Client: The target is an SCP domain-containing protein from Streptomyces.

Target sequence: MTADSKLAQLAEDFSEDMSLRQFFDHINPDGDSPWERAESAGILDLGGENIARGQSDAQSVMDSWMNSSGHRANILNCSFKRLGVGAHFGDGGPWWTQDFGY

Starting binder sequence: RKLRKAEKDPDARTPNEGEETIDHEFDPVLMEAFERALRMFVVGFKNWRRTGDPAFFRMFERGVEILAEVRRALRAEYQRALAEERRREARQ

Predicted complex (target, then binder):
Amino acid sequence: MTADSKLAQLAEDFSEDMSLRQFFDHINPDGDSPWERAESAGILDLGGENIARGQSDAQSVMDSWMNSSGHRANILNCSFKRLGVGAHFGDGGPWWTQDFGY
Amino acid sequence: RKLRKAEKDPDARTPNEGEETIDHEFDPVLMEAFERALRMFVVGFKNWRRTGDPAFFRMFERGVEILAEVRRALRAEYQRALAEERRREARQ
């Protein structure tokens, strides 16, 4: 698994958007799915996404994700080869996004 | 397609692409390593964007390399726990 700066930027932008527009969902208020957001950023092979809200640091967010079967399944999926993670410390946050690419 | 969110999240219903799940407490040493590597990734990327310093880009890349190593160990631990639960159920 390798770092991907486009995925990191995508994840950071989404974390900021959730804060700016005050929503917490994989689908943004415009109706865009994570795959549509990825395509708009030139990423055609997004495979999964985890989001979180309110955890104050990386330890807290990882504990929450690893204790949730769905989020854990994304993290442990060895088919994902690329990773991006972003965090935004704005109103109602912190906001966290983890995007996986094949 | 695998969409997930944690805390204040609706429960995800699609992680079961044929995989069984169990409650499992992961090795705290591995979890701590995983959490530190994630922090390296996030901090590295943010500081590289802010400063352009290539040392931070290397921190970002190294964070993912460590995450990949620790992820393999966590997956192996989880698969062993799942197999042990199957043996317990088979004895009943």
């Amino acid at each position: 698994m390798t770092a991907d700066s486009k995925l990191a930027q995508l994840a950071e932008d989404f974390s900021e958007d959730m804060s700016l527009r005050q929503f917490f969902d994989h689908i943004n208020p415009d109706g865009d799915s994570p795959w549509e957001r990825a395509e708009s950023a030139g990423i055609l092979d997004l495979g999964g996404e985890n989001i979180a809200r309110g955890q104050s640091d990386a330890q807290s967010v990882m504990d929450s994700w690893m204790n949730s079967s769905g989020h854990r399944a994304n993290i442990l999926n060895c088919s994902f080869k690329r990773l991006g993670v972003g965090a935004h410390f704005g109103d109602g946050g912190p906001w966290w996004t983890q995007d996986f690419g094949y | 397609r695998k969409l997930r969110k944690a805390e204040k999240d609706p429960d995800a219903r699609t992680p079961n692409e044929g995989e069984e799940t169990i409650d499992h407490e992961f090795d705290p040493v591995l979890m701590e390593a995983f959490e530190r590597a994630l922090r390296m990734f996030v901090v590295g990327f943010k500081n590289w964007r802010r400063t352009g310093d290539p040392a931070f880009f290397r921190m970002f890349e190294r964070g993912v390399e460590i995450l990949a190593e620790v992820r393999r160990a966590l997956r192996a631990e989880y698969q062993r726990a799942l197999a042990e639960e199957r043996r317990r159920e088979a004895r009943q």

Consultant: Every structure and outcome here is a computed prediction, untested by experiment.

Client: What does K2T do, in a loop near the binder's N-terminus?

Consultant: It is computed to be neutral, so the starting design remains the template, the one being built on. The lysine only grazes target W35 and the threonine makes no lasting contact, so little seems to be at stake.

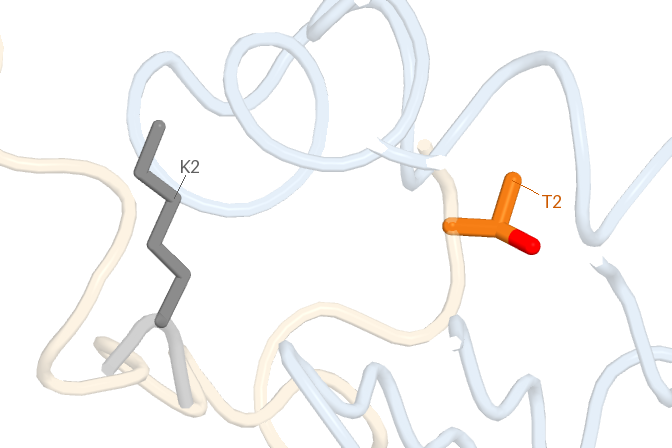
K2T, old side chain gray and new orange, with no target residue (otherwise blue) near enough to draw. Dashes in these pictures mark polar contacts in a single prediction; the text follows the consensus of the predictions, so the two can differ.

Client: And L67F, in the binder's second helix?

Consultant: The calculation strongly favors it, and it becomes the template. Leucine hardly reaches target M1 and L83, whereas phenylalanine packs against both. The larger ring probably fills hydrophobic space that leucine leaves open.

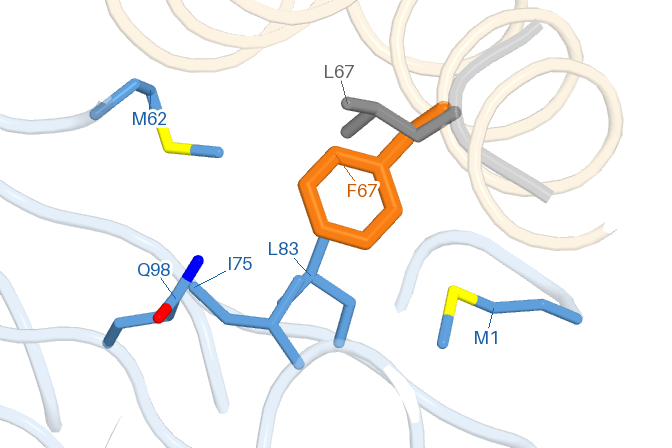
L67F with target M1, M62, I75, L83 and Q98.

Client: What about E32R, in the first helix?

Consultant: It is computed to be favorable and is carried forward. Neither side chain keeps in touch with the target, so direct contacts don't explain why reversing the charge helps. Elsewhere, binder T21 gains a hydrogen bond to target R72.

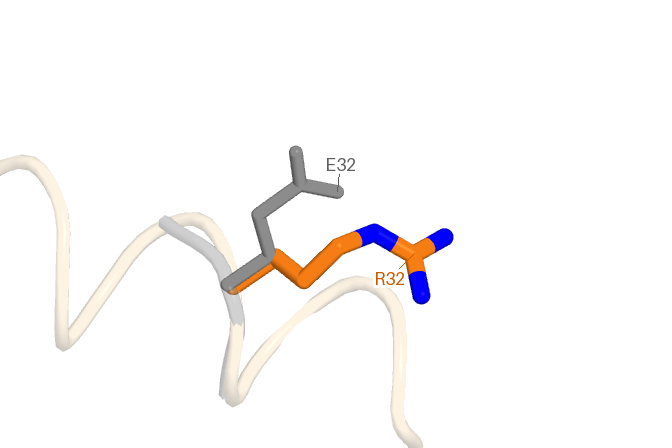
E32R, with no target residue close enough to show.

Client: Suppose a candidate combines L38W and R71W, one in each helix?

Consultant: That is strongly disfavored, and the template stands. Binder L38 sits against target A58, M62 and V85, while binder R71 hydrogen-bonds to the target backbone at N77 and F80. With two tryptophans, the binder cannot be placed reliably. Crowding is plausible, but neither mutation can be singled out.

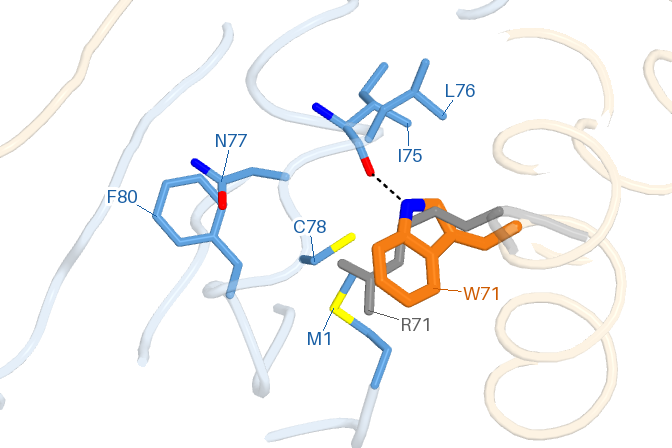
R71W with target M1, I75, L76, N77, C78 and F80.

Client: How does F34Y fare, in the first helix?

Consultant: It is computed to be unfavorable and is dropped. Phenylalanine touches target M62, M66 and I75; tyrosine loses M66, and the binder shifts, giving up its T21 hydrogen bond. The added hydroxyl may suit this nonpolar patch poorly.

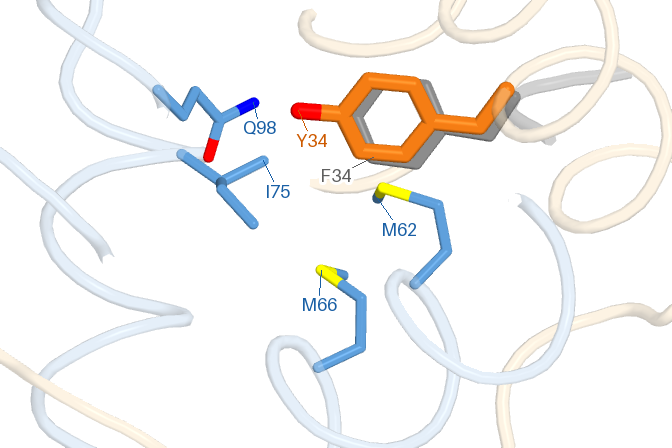
F34Y with target M62, M66, I75 and Q98.

Client: And the loop mutation R13I?

Consultant: The calculation has no real preference, so the template stays. Both residues lie against target H26 and W35, and isoleucine adds target P34. The hydrogen bonds to target E49 and N74 come from the binder's backbone and survive, which may explain the tolerance.

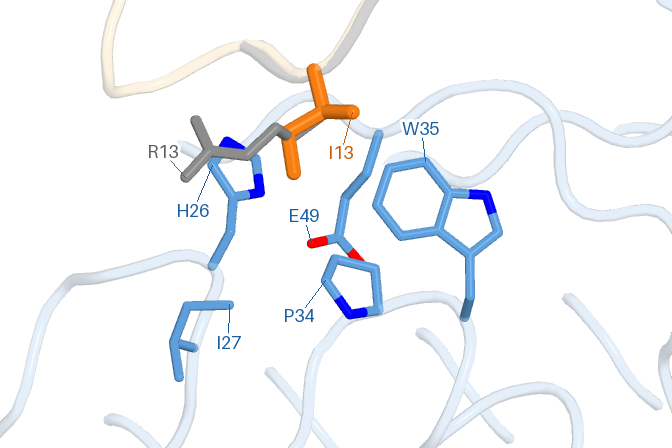
R13I with target H26, I27, P34, W35 and E49.

Client: What if F67L restores the leucine in the second helix?

Consultant: That is computed to be very unfavorable, so F67 stays. Packing against target M1 and L83 dwindles and the binder moves, supporting the idea that the ring helps seat this helix.

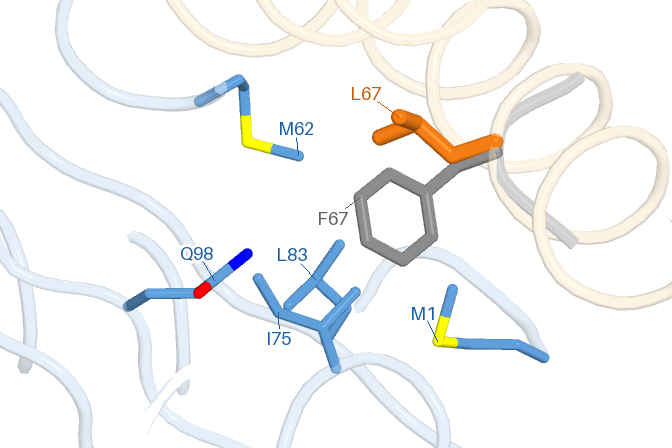
F67L with target M1, M62, I75, L83 and Q98.

Client: What comes of L38F, in the first helix?

Consultant: It is disfavored and set aside. The ring keeps leucine's partners and adds target V61, W65 and W96, yet binder F41 loses target A8. More contacts need not mean a better fit; the bulk may disturb neighboring packing.

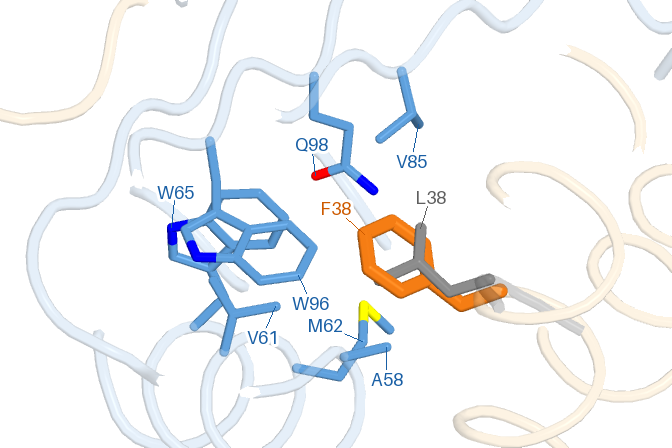
L38F with target A58, V61, M62, W65, V85, W96 and Q98.

Client: How about R13I in the loop together with F34I in the first helix?

Consultant: The pair is favored by the calculation and becomes the template. Binder I13 again adds target P34. Binder I34 keeps only target M62, which binder F67 now also reaches. Since R13I alone is neutral, the gain probably depends on F34I, alone or in combination, perhaps because a smaller nonpolar residue lets its neighbors settle.

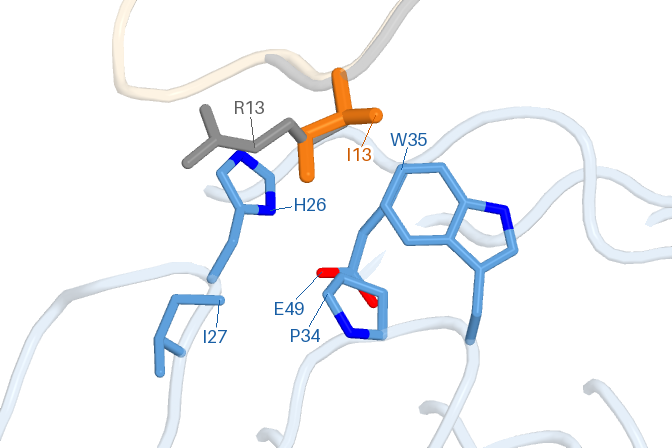
R13I in the paired candidate, with target H26, I27, P34, W35 and E49.

Client: What does T14R do, next along the loop?

Consultant: It is computed to make little difference and is not kept. Threonine's hydrogen bond to target N74 gives way to arginine resting on target G70, and binder N16 loses its contacts, at no evident net cost.

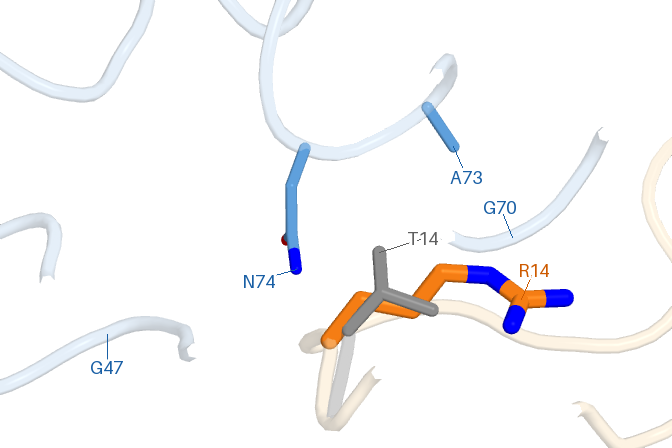
T14R with target G47, G70, A73 and N74.

Client: And N16G, in the same loop?

Consultant: The calculation finds it neutral, leaving the template unchanged. Asparagine touches target A73 and hydrogen-bonds to target N77. Glycine does neither, so those contacts appear dispensable.

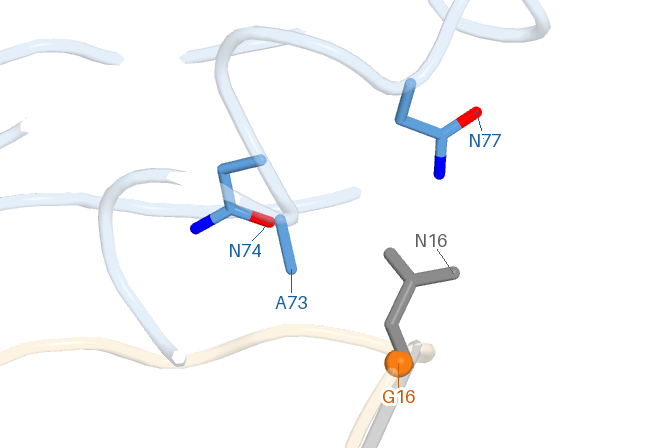
N16G with target A73, N74 and N77.

Client: What about L38W by itself, in the first helix?

Consultant: It is computed to be unfavorable, so leucine stays. Tryptophan reaches target W65 and Q98 but loses target V85. Both aromatic replacements fall behind, suggesting a site sized for leucine.

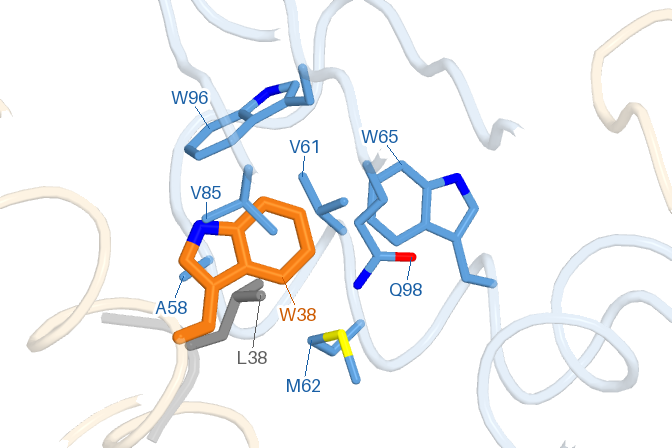
L38W with target A58, V61, M62, W65, V85, W96 and Q98.

Client: How does the loop take N16D?

Consultant: It comes out level with the template, which is retained. Aspartate, shaped much like asparagine, preserves the contacts with target A73 and N77, and its charge brings no apparent benefit.

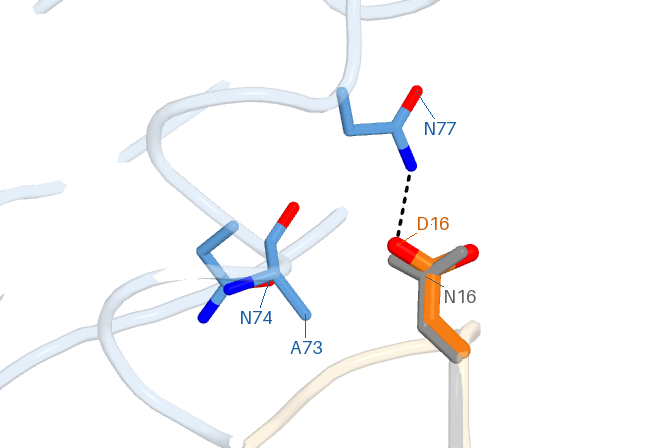
N16D with target A73, N74 and N77.

Client: And R39A, in the first helix?

Consultant: It is neither favored nor disfavored, and is not adopted. Arginine and alanine both merely brush target A58, so the long charged side chain seems to contribute little.

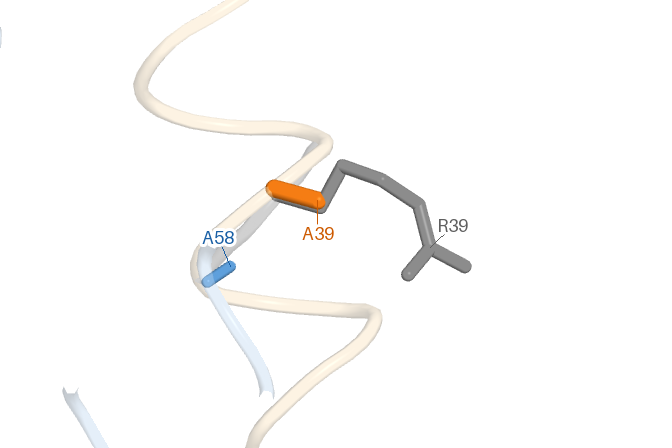
R39A with target A58.

Client: What happens with N16H in the loop?

Consultant: This candidate is computed to be neutral, and the template holds. Histidine maintains the packing on target A73 and the hydrogen bond to target N77. With glycine and aspartate also tolerated, the position looks permissive.

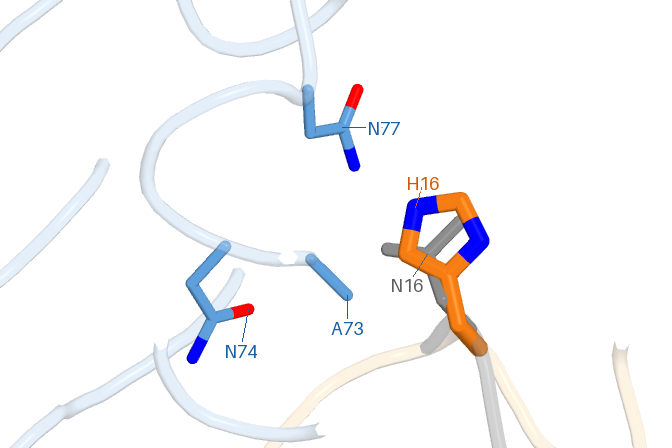
N16H with target A73, N74 and N77.

Client: Suppose T14N in the loop accompanies R71V in the second helix?

Consultant: The calculation disfavors the pair, and neither is kept. Binder N14 hydrogen-bonds to the backbone of target G70 instead of to target N74. Binder V71 touches target M1, I75 and L76, but its side chain cannot replace arginine's hydrogen bonds to the target backbone at N77 and F80. That loss is a plausible cause, though neither mutation appears alone.

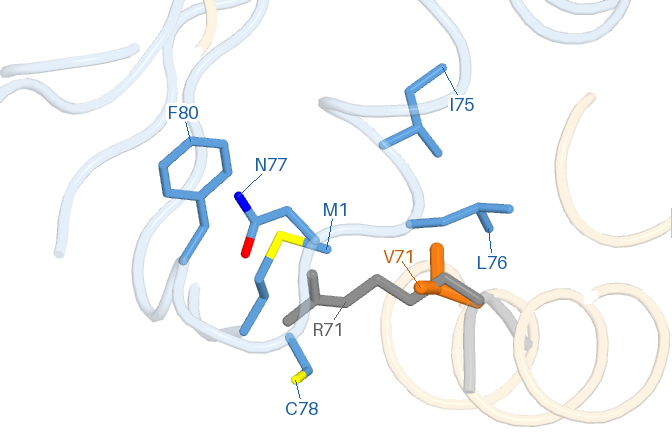
R71V with target M1, I75, L76, N77, C78 and F80.

Client: What about I22Y, in a loop, with E35L in the first helix?

Consultant: Together they are computed to be strongly unfavorable, so the template stays. Binder I22 makes a backbone hydrogen bond to target R72, which tyrosine only skims. Binder L35 keeps glutamate's packing on target Q59 and M62 and removes a like charge near target D63. Any relief is apparently outweighed, as binder I13, F26 and F67 also lose contacts. The blame can't be divided between the two mutations.

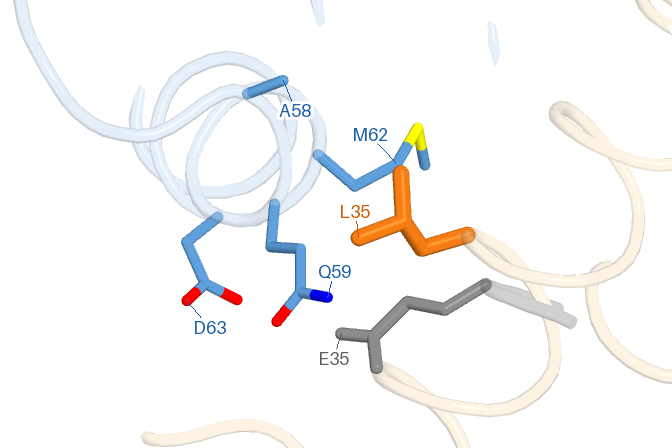
E35L with target A58, Q59, M62 and D63.

Client: And the loop mutation D9Y?

Consultant: The computed outcome is essentially unchanged, so aspartate remains. Its hydrogen bonds to target S68 and H71 are exchanged for tyrosine packing on target S69 and G70, while binder T21 loses its bond to target R72. Gains and losses may cancel.

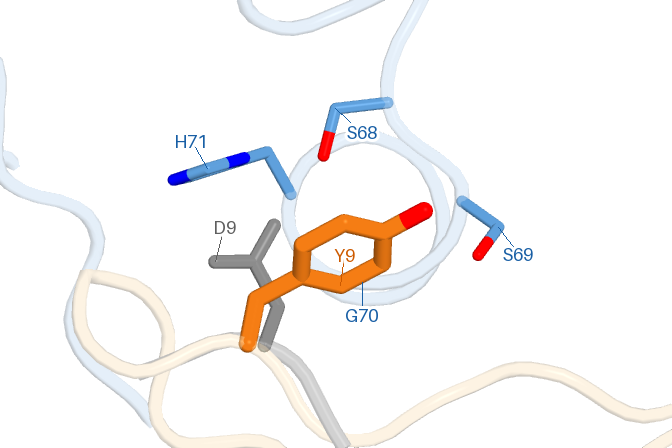
D9Y with target S68, S69, G70 and H71.

Client: Which design is best overall?

Consultant: The template carrying R13I, E32R, F34I and L67F. The calculation strongly favors it over the start and predicts its interface with confidence.

Final sequence: RKLRKAEKDPDAITPNEGEETIDHEFDPVLMRAIERALRMFVVGFKNWRRTGDPAFFRMFERGVEIFAEVRRALRAEYQRALAEERRREARQ

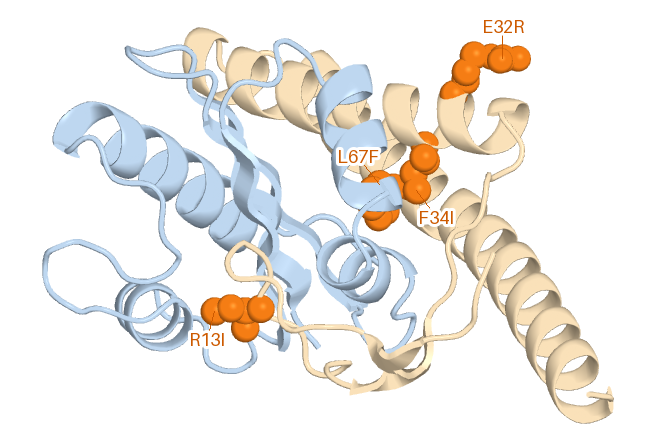
The final complex, target pale blue and binder pale orange, with side chains that differ from the start as orange spheres.

Client: So what does this target want from a binder?

Consultant: The predictions favor nonpolar side chains sized to each site. On the binder, that means phenylalanine at 67 against target M1 and L83, leucine at 38 against target A58, M62 and V85, and isoleucine at 34 against target M62, the last seen only alongside R13I. Binder F41, F45 and F60 pack around target A8, and binder K46 forms a salt bridge with target E12, though no candidate varies them.

The predictions also favor arginine at binder position 32, for unclear reasons. Keeping binder R71, with its hydrogen bonds to the target backbone, looks prudent, as does keeping I22 and E35, but that evidence comes from paired mutations. The binder loop around position 13 attaches largely through its backbone, and positions 2, 9, 13, 14, 16 and 39 tolerate the single mutations tried. The calculation argues against aromatic bulk at 38, tyrosine at 34 and shrinking 67 to leucine.